# Mutational analysis of a nanobody designed against a CSD domain-containing protein

Target, a CSD domain-containing protein: MPTGTIARLLIDKGFGFIRDESGIEHFFHRSAVRGAVFELLREGQRVEFTSEDSTKGPRAGDVRLIES

Starting nanobody, numbered sequentially along the chain: EVQLVESGGGLVKPGGSLRLSCAASGFTVSNYIMAWFRQAPGKEREFVSAIYRDGSTYYADSVKGRFTISRDNAKNSLYLQMNSLRAEDTAVYYCAALQSPSGTPGGPPELVWGQGTLVTVSS

The predicted pose of the binder on its target:
Amino acid sequence: MPTGTIARLLIDKGFGFIRDESGIEHFFHRSAVRGAVFELLREGQRVEFTSEDSTKGPRAGDVRLIES
Amino acid sequence: EVQLVESGGGLVKPGGSLRLSCAASGFTVSNYIMAWFRQAPGKEREFVSAIYRDGSTYYADSVKGRFTISRDNAKNSLYLQMNSLRAEDTAVYYCAALQSPSGTPGGPPELVWGQGTLVTVSS
């Protein structure tokens, strides 16, 4: 599974961005969050996710917090 | 066995205050993200507030400035102080903990829920 760090969260708009280990940002909508709920996320947390291309660039799905 | 038991709900007039408690067993509250959610009749469950492992807090805009989340590690409990209550705060309030699944090392955490406590704000 790709991994990354939550780079930006726009909680009141319901979306955010994950920066992967290559430095590429992946958009994610609150509906993609699994296990936890979107409102519990913070910038700087590590996540695993699935990625797909979209017309607006890479999009993340199945976003899950990584337990240390 | 992990359990969360809420208490402190009741009937209160607008402008009043209530303090909700959540007694946790089976885990230490300071080791996990803890949260309050609420569900009004006919609506989806919504986020209210969270307290993170480092003690930092976060609030939904609708409750910011009126509600305060806290924990007491000695009593292994989570609290929600609710002030300046409004009719729209009427809901069942749920305590929640973000847990790692047992037997799945490095697995994704899941929310564990209490059974809820009813808060009614009415003239």

All structures and outcomes are computed predictions, with no laboratory measurement behind them.

Round 1. The starting binder receives Asn31→Lys/Ser56→Thr/Pro108→Val/Pro109→Phe. Asn31 has no stable target contact, Ser56 hydrogen-bonds to target Arg42, and the CDR3 prolines rest on target Arg64 and Leu65, respectively. Predicted affinity increases greatly, and the variant becomes the parent for further mutation. Binder Phe109 lies across target Leu65, Ile66 and Glu67, and backbone hydrogen bonds join it to Leu65 and binder Gly106 to Glu67. Replacing Pro109 frees a backbone NH, which probably allows pairing with this target strand, although no mutation is tested alone.

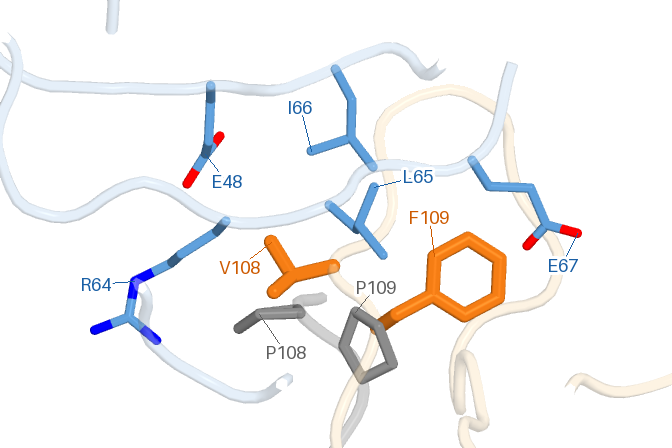
Pro109→Phe and Pro108→Val, with old side chains in gray, new ones in orange, and target Glu48 and Arg64 to Glu67 in blue. In every panel, a dashed line is a polar contact in that particular model; the description keeps to bonds found in a majority of the models.

Round 2. Asp54→Ser alters a CDR2 residue that only grazes target Arg42. The modelled strength of binding persists, and the parent is kept. Ser54 has no stable contact, suggesting that the acid contributes little in this parent.

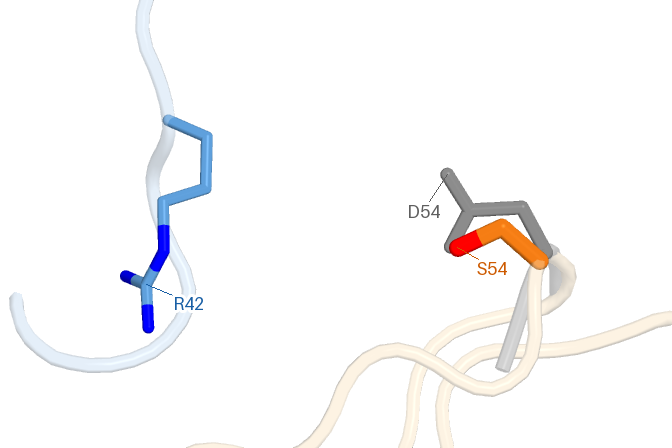
Asp54→Ser beside target Arg42.

Round 3. Leu98→Asp replaces a CDR3 side chain lying against target Ala36. The variant is predicted to bind far more loosely than the parent and is discarded. No reliable complex emerges, but placing a carboxylate against a nonpolar surface plausibly costs hydration without offering a compensating partner.

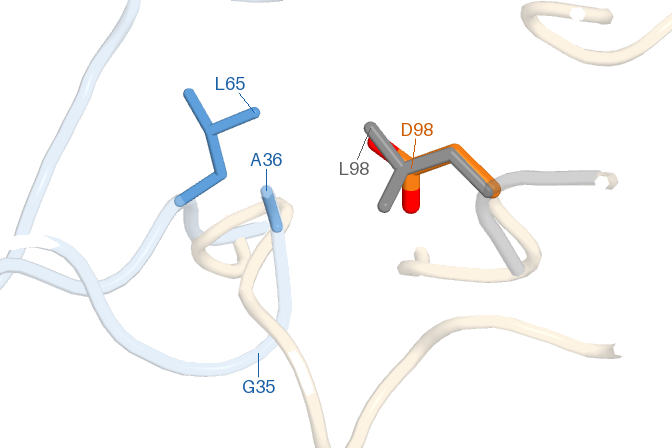
Leu98→Asp overlaid on the parent's pose, with target Gly35, Ala36 and Leu65.

Round 4. The mutations are Ala50→Asp/Ser100→Arg/Pro105→Ala/Gly106→Ala. Ala50 in CDR2 brushes target Leu40; in CDR3, Ser100 and the Gly106 backbone hydrogen-bond to target Glu67, and Pro105 meets target Ser68. Introducing the set sharply lowers computed affinity, so the parent stands. The binder cannot be placed with confidence. A charge beside target Leu40 or a reshaped CDR3 could be responsible, but the effects cannot be separated.

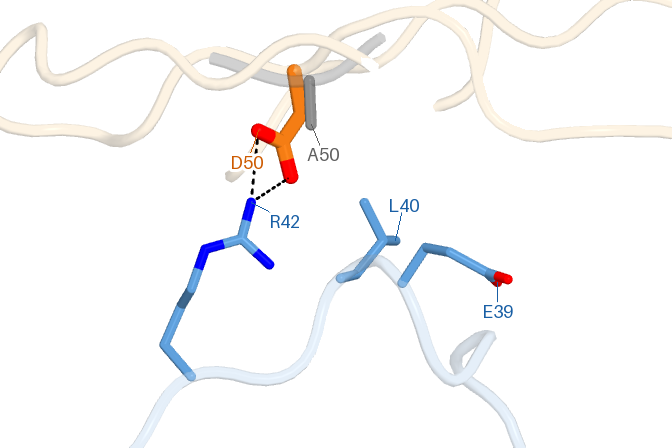
Ala50→Asp with target Glu39, Leu40 and Arg42.

Round 5. Val29→Phe/Thr104→Ser/Val108→Pro/Phe109→Ala spans CDR1 and CDR3. Val29 has no lasting contact, Thr104 skims target Glu67, Val108 rests on target Arg64, and Phe109 covers target Leu65 to Glu67. The combination is expected to lower affinity greatly and is dropped. The bound arrangement is uncertain. Losing the aromatic ring while constraining the neighboring backbone may undermine strand pairing.

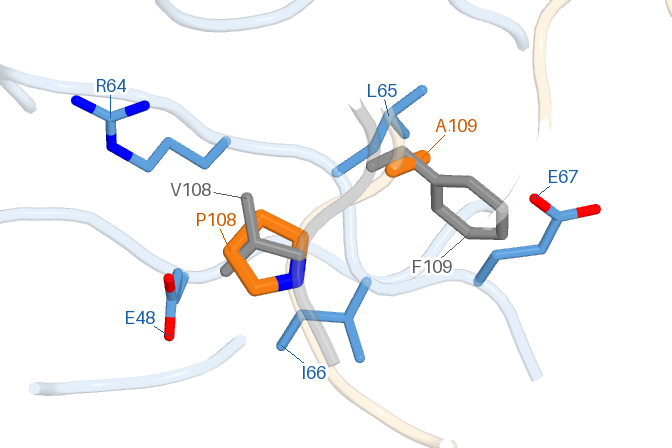
Phe109→Ala and Val108→Pro with target Glu48 and Arg64 to Glu67.

Round 6. Met34→Thr/Tyr58→Val changes a CDR1 residue without stable target contact and a CDR2 tyrosine that leans on target Arg42. Predicted affinity increases relative to the parent, and both mutations are carried forward. Neither new residue engages the target steadily, and binder Asp61 now approaches the like-charged target Asp12. The contacts do not explain the gain.

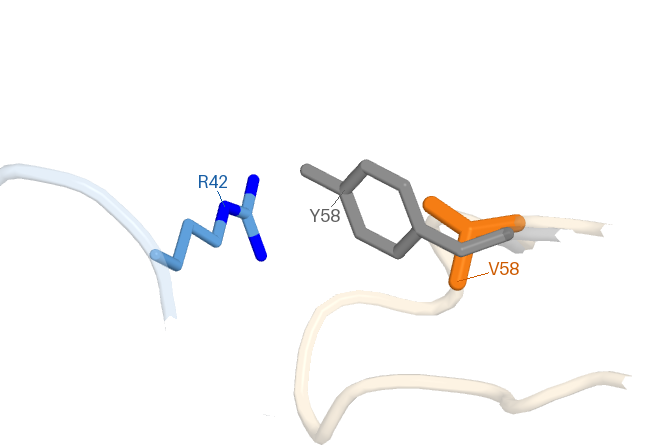
Tyr58→Val with target Arg42.

Round 7. Thr104→Ser removes a methyl group from a CDR3 residue in marginal contact with target Glu67. For this variant, computed binding strength holds, and the parent is unchanged. Ser104 makes the same light contact, so the methyl appears dispensable.

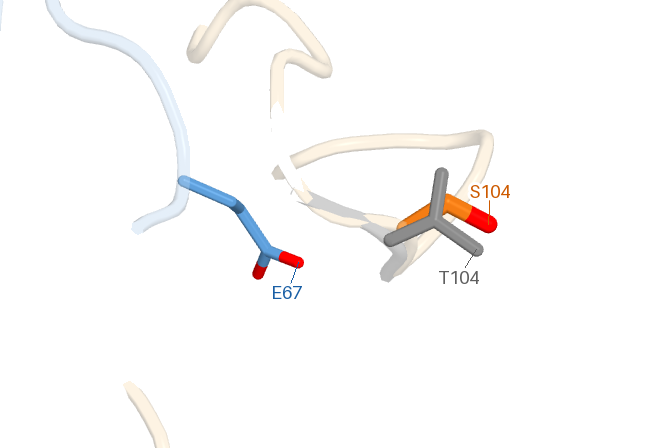
Thr104→Ser with target Glu67.

Round 8. Ile33→Asn puts an amide in CDR1, where isoleucine lightly touches target Leu40 and Gln45. Binding is predicted to be looser, and the mutation is not retained. Asn33 contacts target Leu40 and hydrogen-bonds to its backbone, but binder Tyr52 loses its own bond to that backbone and binder Phe47 loses its contact with the leucine. The new bond seems to come at the expense of better interactions.

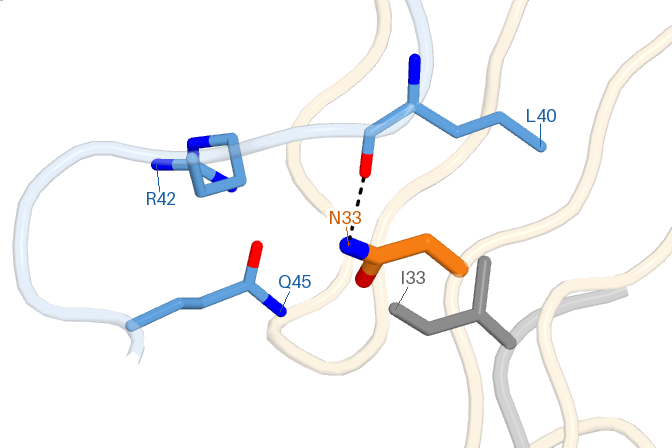
Ile33→Asn with target Leu40, Arg42 and Gln45.

Round 9. The binder receives Asp54→Asn/Gly106→Ser/Phe109→Leu/Leu111→Val. In this parent, Asp54 forms a salt bridge with target Arg42, Gly106 and Phe109 pair with the target strand, and Leu111 covers target Ala36, Val37 and Leu40. Introducing these mutations lowers modelled affinity, and none is kept. The salt bridge and the backbone bond from position 106 disappear, Leu109 misses target Ile66, and Val111 reaches only Val37 of those three target residues, while keeping a backbone bond to target Gly35. Several small losses probably add up.

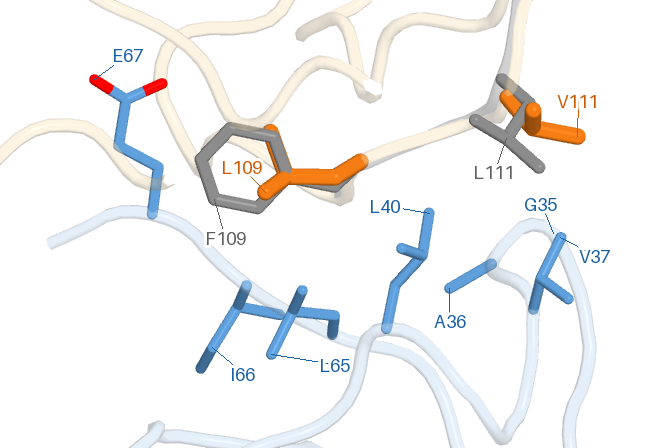
Phe109→Leu and Leu111→Val with target Gly35 to Val37, Leu40 and Leu65 to Glu67.

Round 10. Gly103→Glu adds an acidic side chain where CDR3 just reaches target Glu67. It is expected to lower affinity severely, and the parent remains. Glu103 finds no steady partner, while binder Pro105 and Gly106 lose their contacts with target Ser68 and Glu67. Charge repulsion or the loss of glycine's flexibility may displace the loop.

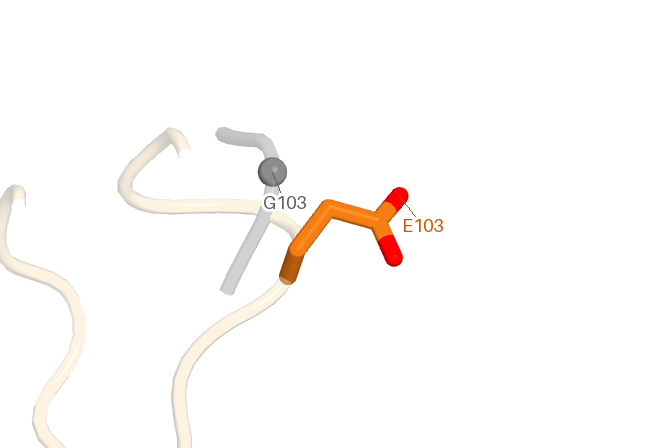
Gly103→Glu, with the parent overlaid on the variant's pose.

Round 11. Asp54→Thr/Leu111→Trp replaces the salt-bridge partner of target Arg42 and the leucine lying on target Ala36, Val37 and Leu40. Predicted affinity decreases steeply, and the pair is rejected. Thr54 has no stable contact. Trp111 still touches target Leu40 and hydrogen-bonds to target Gly35, but loses the backbone pairing and the other packing. The indole may be too bulky, although the missing salt bridge could also matter.

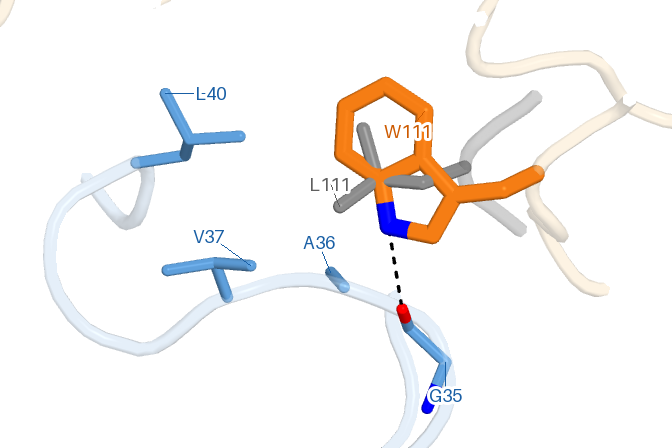
Leu111→Trp with target Gly35, Ala36, Val37 and Leu40.

Round 12. Thr104→Arg/Phe109→Pro changes a residue grazing target Glu67 and the phenylalanine whose backbone pairs with target Leu65. The modelled strength of binding shrinks greatly, leaving the parent in place. Arg104 has no lasting contact, Pro109 shifts to target Ser68, and binder Gly106 and Gly107 lose their backbone bonds to target Glu67. Proline's missing NH probably breaks the pairing, consistent with round 1, though the arginine may contribute.

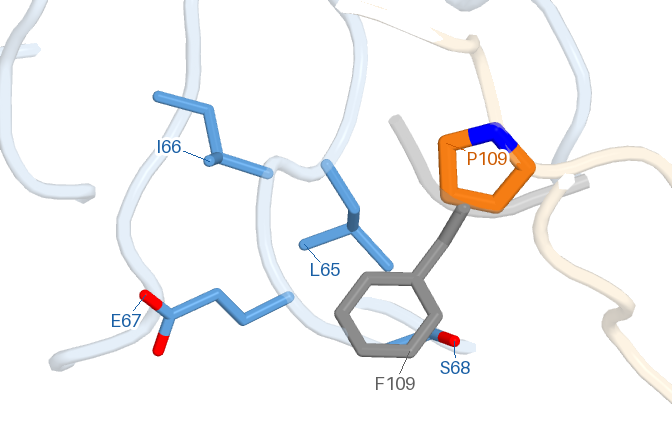
Phe109→Pro with target Leu65 to Ser68.

Round 13. Glu110→Leu removes a charge from a CDR3 position that brushes target Gly35. The variant is predicted to bind on par with the parent, which is retained. Leu110 makes the same slight contact, suggesting little dependence on this side chain.

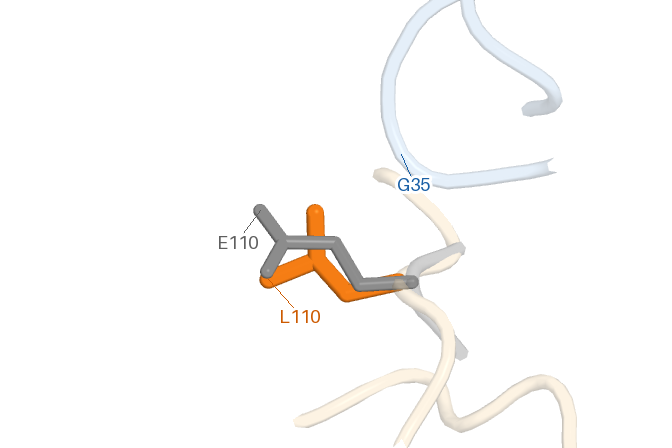
Glu110→Leu with target Gly35.

Round 14. Arg53→His/Thr104→His alters a CDR2 residue with no steady contact and the threonine at the edge of target Glu67. Introducing both keeps computed affinity about level, and neither is adopted. Contacts at these positions are unchanged, as would be expected of peripheral sites.

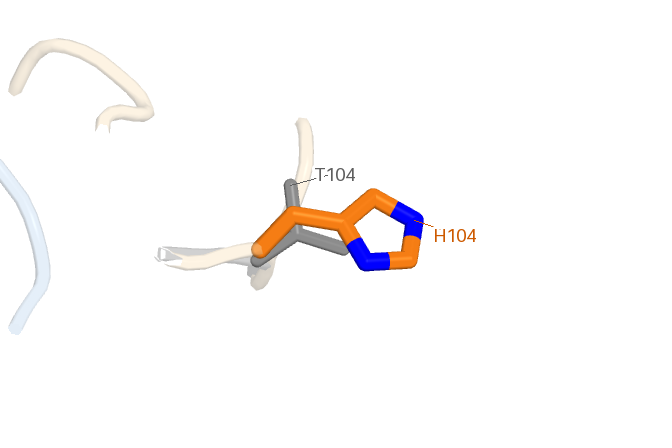
Close-up of binder Thr104→His.

Round 15. Tyr52→Asp/Leu98→Asp introduces two acids. Tyr52 in CDR2 hydrogen-bonds to the target Leu40 backbone and lies against target Arg42, while Leu98 meets target Ala36. The pair is expected to lower affinity drastically and is discarded. No dependable pose results. Because Leu98→Asp alone causes a large loss, the cost of replacing Tyr52 remains unknown.

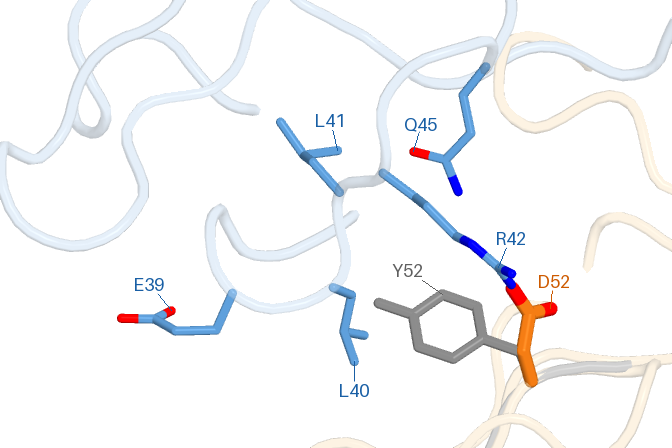
Tyr52→Asp overlaid on the parent's pose, with target Glu39 to Arg42 and Gln45.

Round 16. Gln99→Ile changes a CDR3 residue that has no stable target contact. Predicted affinity increases, and the variant becomes the parent. Ile99 does not engage the target steadily either, so the contacts offer no explanation. A β-branched side chain might help hold the loop in its bound shape.

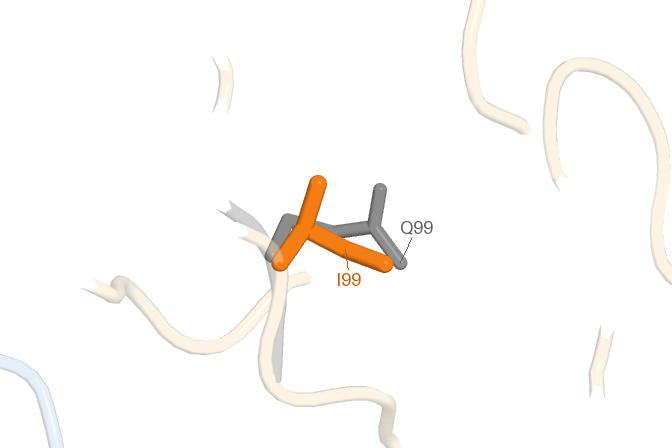
Close-up of binder Gln99→Ile.

Round 17. Thr104→Ser is applied to the new parent, where the threonine still skims target Glu67. Modelled binding strength persists, and threonine is kept. Serine preserves the marginal contact, again pointing to a tolerant position.

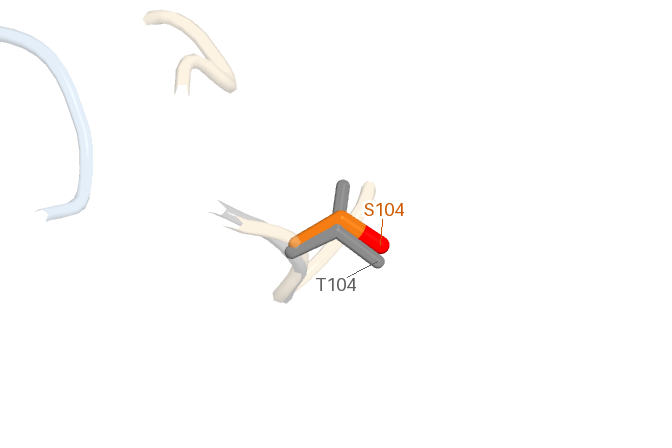
Close-up of binder Thr104→Ser.

Round 18. The mutations are Asp54→Ser/Thr104→Ser/Val108→Pro/Phe109→Ile. Asp54 forms a salt bridge with target Arg42, Thr104 grazes target Glu67, and Val108 and Phe109 cover target Arg64 to Glu67. The variant is predicted to bind much more loosely and is dropped. Ile109 retains the phenylalanine's contacts, but Pro108 leaves target Arg64, Ser54 and Thr56 make no polar bonds to target Arg42, and binder Tyr52 and Leu111 lose their hydrogen bond and packing, respectively, at target Leu40. Both serines are tolerated singly in earlier rounds, so suspicion falls on positions 108 and 109, although Asp54 may matter more here than in round 2.

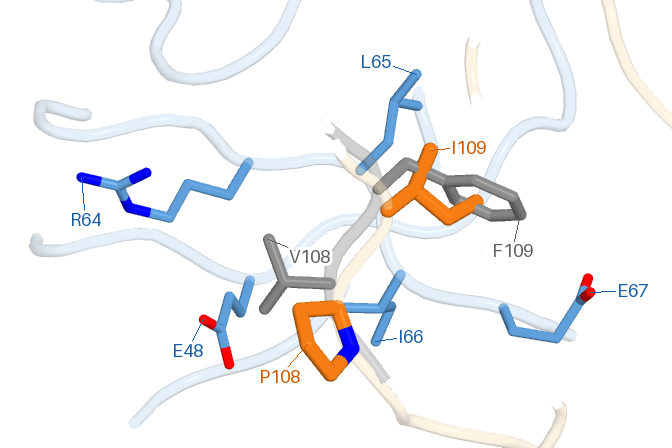
Phe109→Ile and Val108→Pro with target Glu48 and Arg64 to Glu67.

The best design comes from round 16 and carries Asn31→Lys/Met34→Thr/Ser56→Thr/Tyr58→Val/Gln99→Ile/Pro108→Val/Pro109→Phe. It is predicted to bind far better than the start, with a confidently modelled interface.

Final sequence: EVQLVESGGGLVKPGGSLRLSCAASGFTVSKYITAWFRQAPGKEREFVSAIYRDGTTVYADSVKGRFTISRDNAKNSLYLQMNSLRAEDTAVYYCAALISPSGTPGGVFELVWGQGTLVTVSS

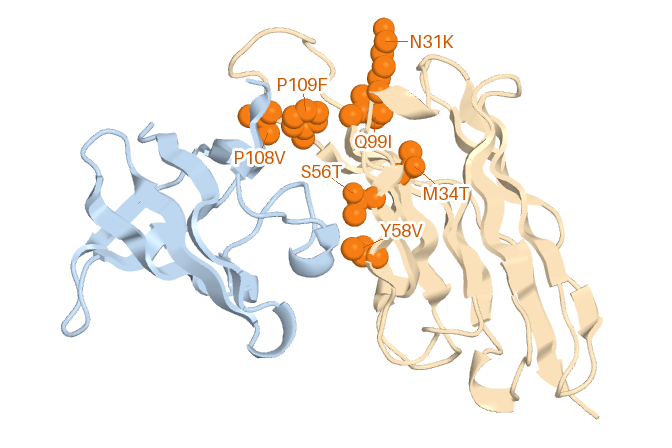
The final complex, with the target in pale blue, the binder in pale orange and side chains that differ from the start as orange spheres.

The predictions favor a CDR3 that pairs with the target strand from Arg64 to Glu67. This involves binder glycines at 103, 106 and 107, valine at 108, and a large hydrophobic residue with a free backbone NH at 109, where phenylalanine features in the best designs. Target Ala36, Val37 and Leu40 are best met by nonpolar side chains, namely binder Phe37, Phe47, Leu98 and Leu111, with Ile33 nearby. Target Arg42 is held by binder Tyr52, Asp54 and Thr56, which supply aromatic packing, a salt bridge and a hydrogen bond. Binder Ile99 and the Thr34/Val58 pair are favored without steady target contact, while positions 53, 104 and 110 tolerate some change. The predictions disfavor Asp98, Glu103 and Asn33 in the binder and, on the weaker evidence of combined mutations, proline at 108 or 109 and a smaller or much larger residue at 111.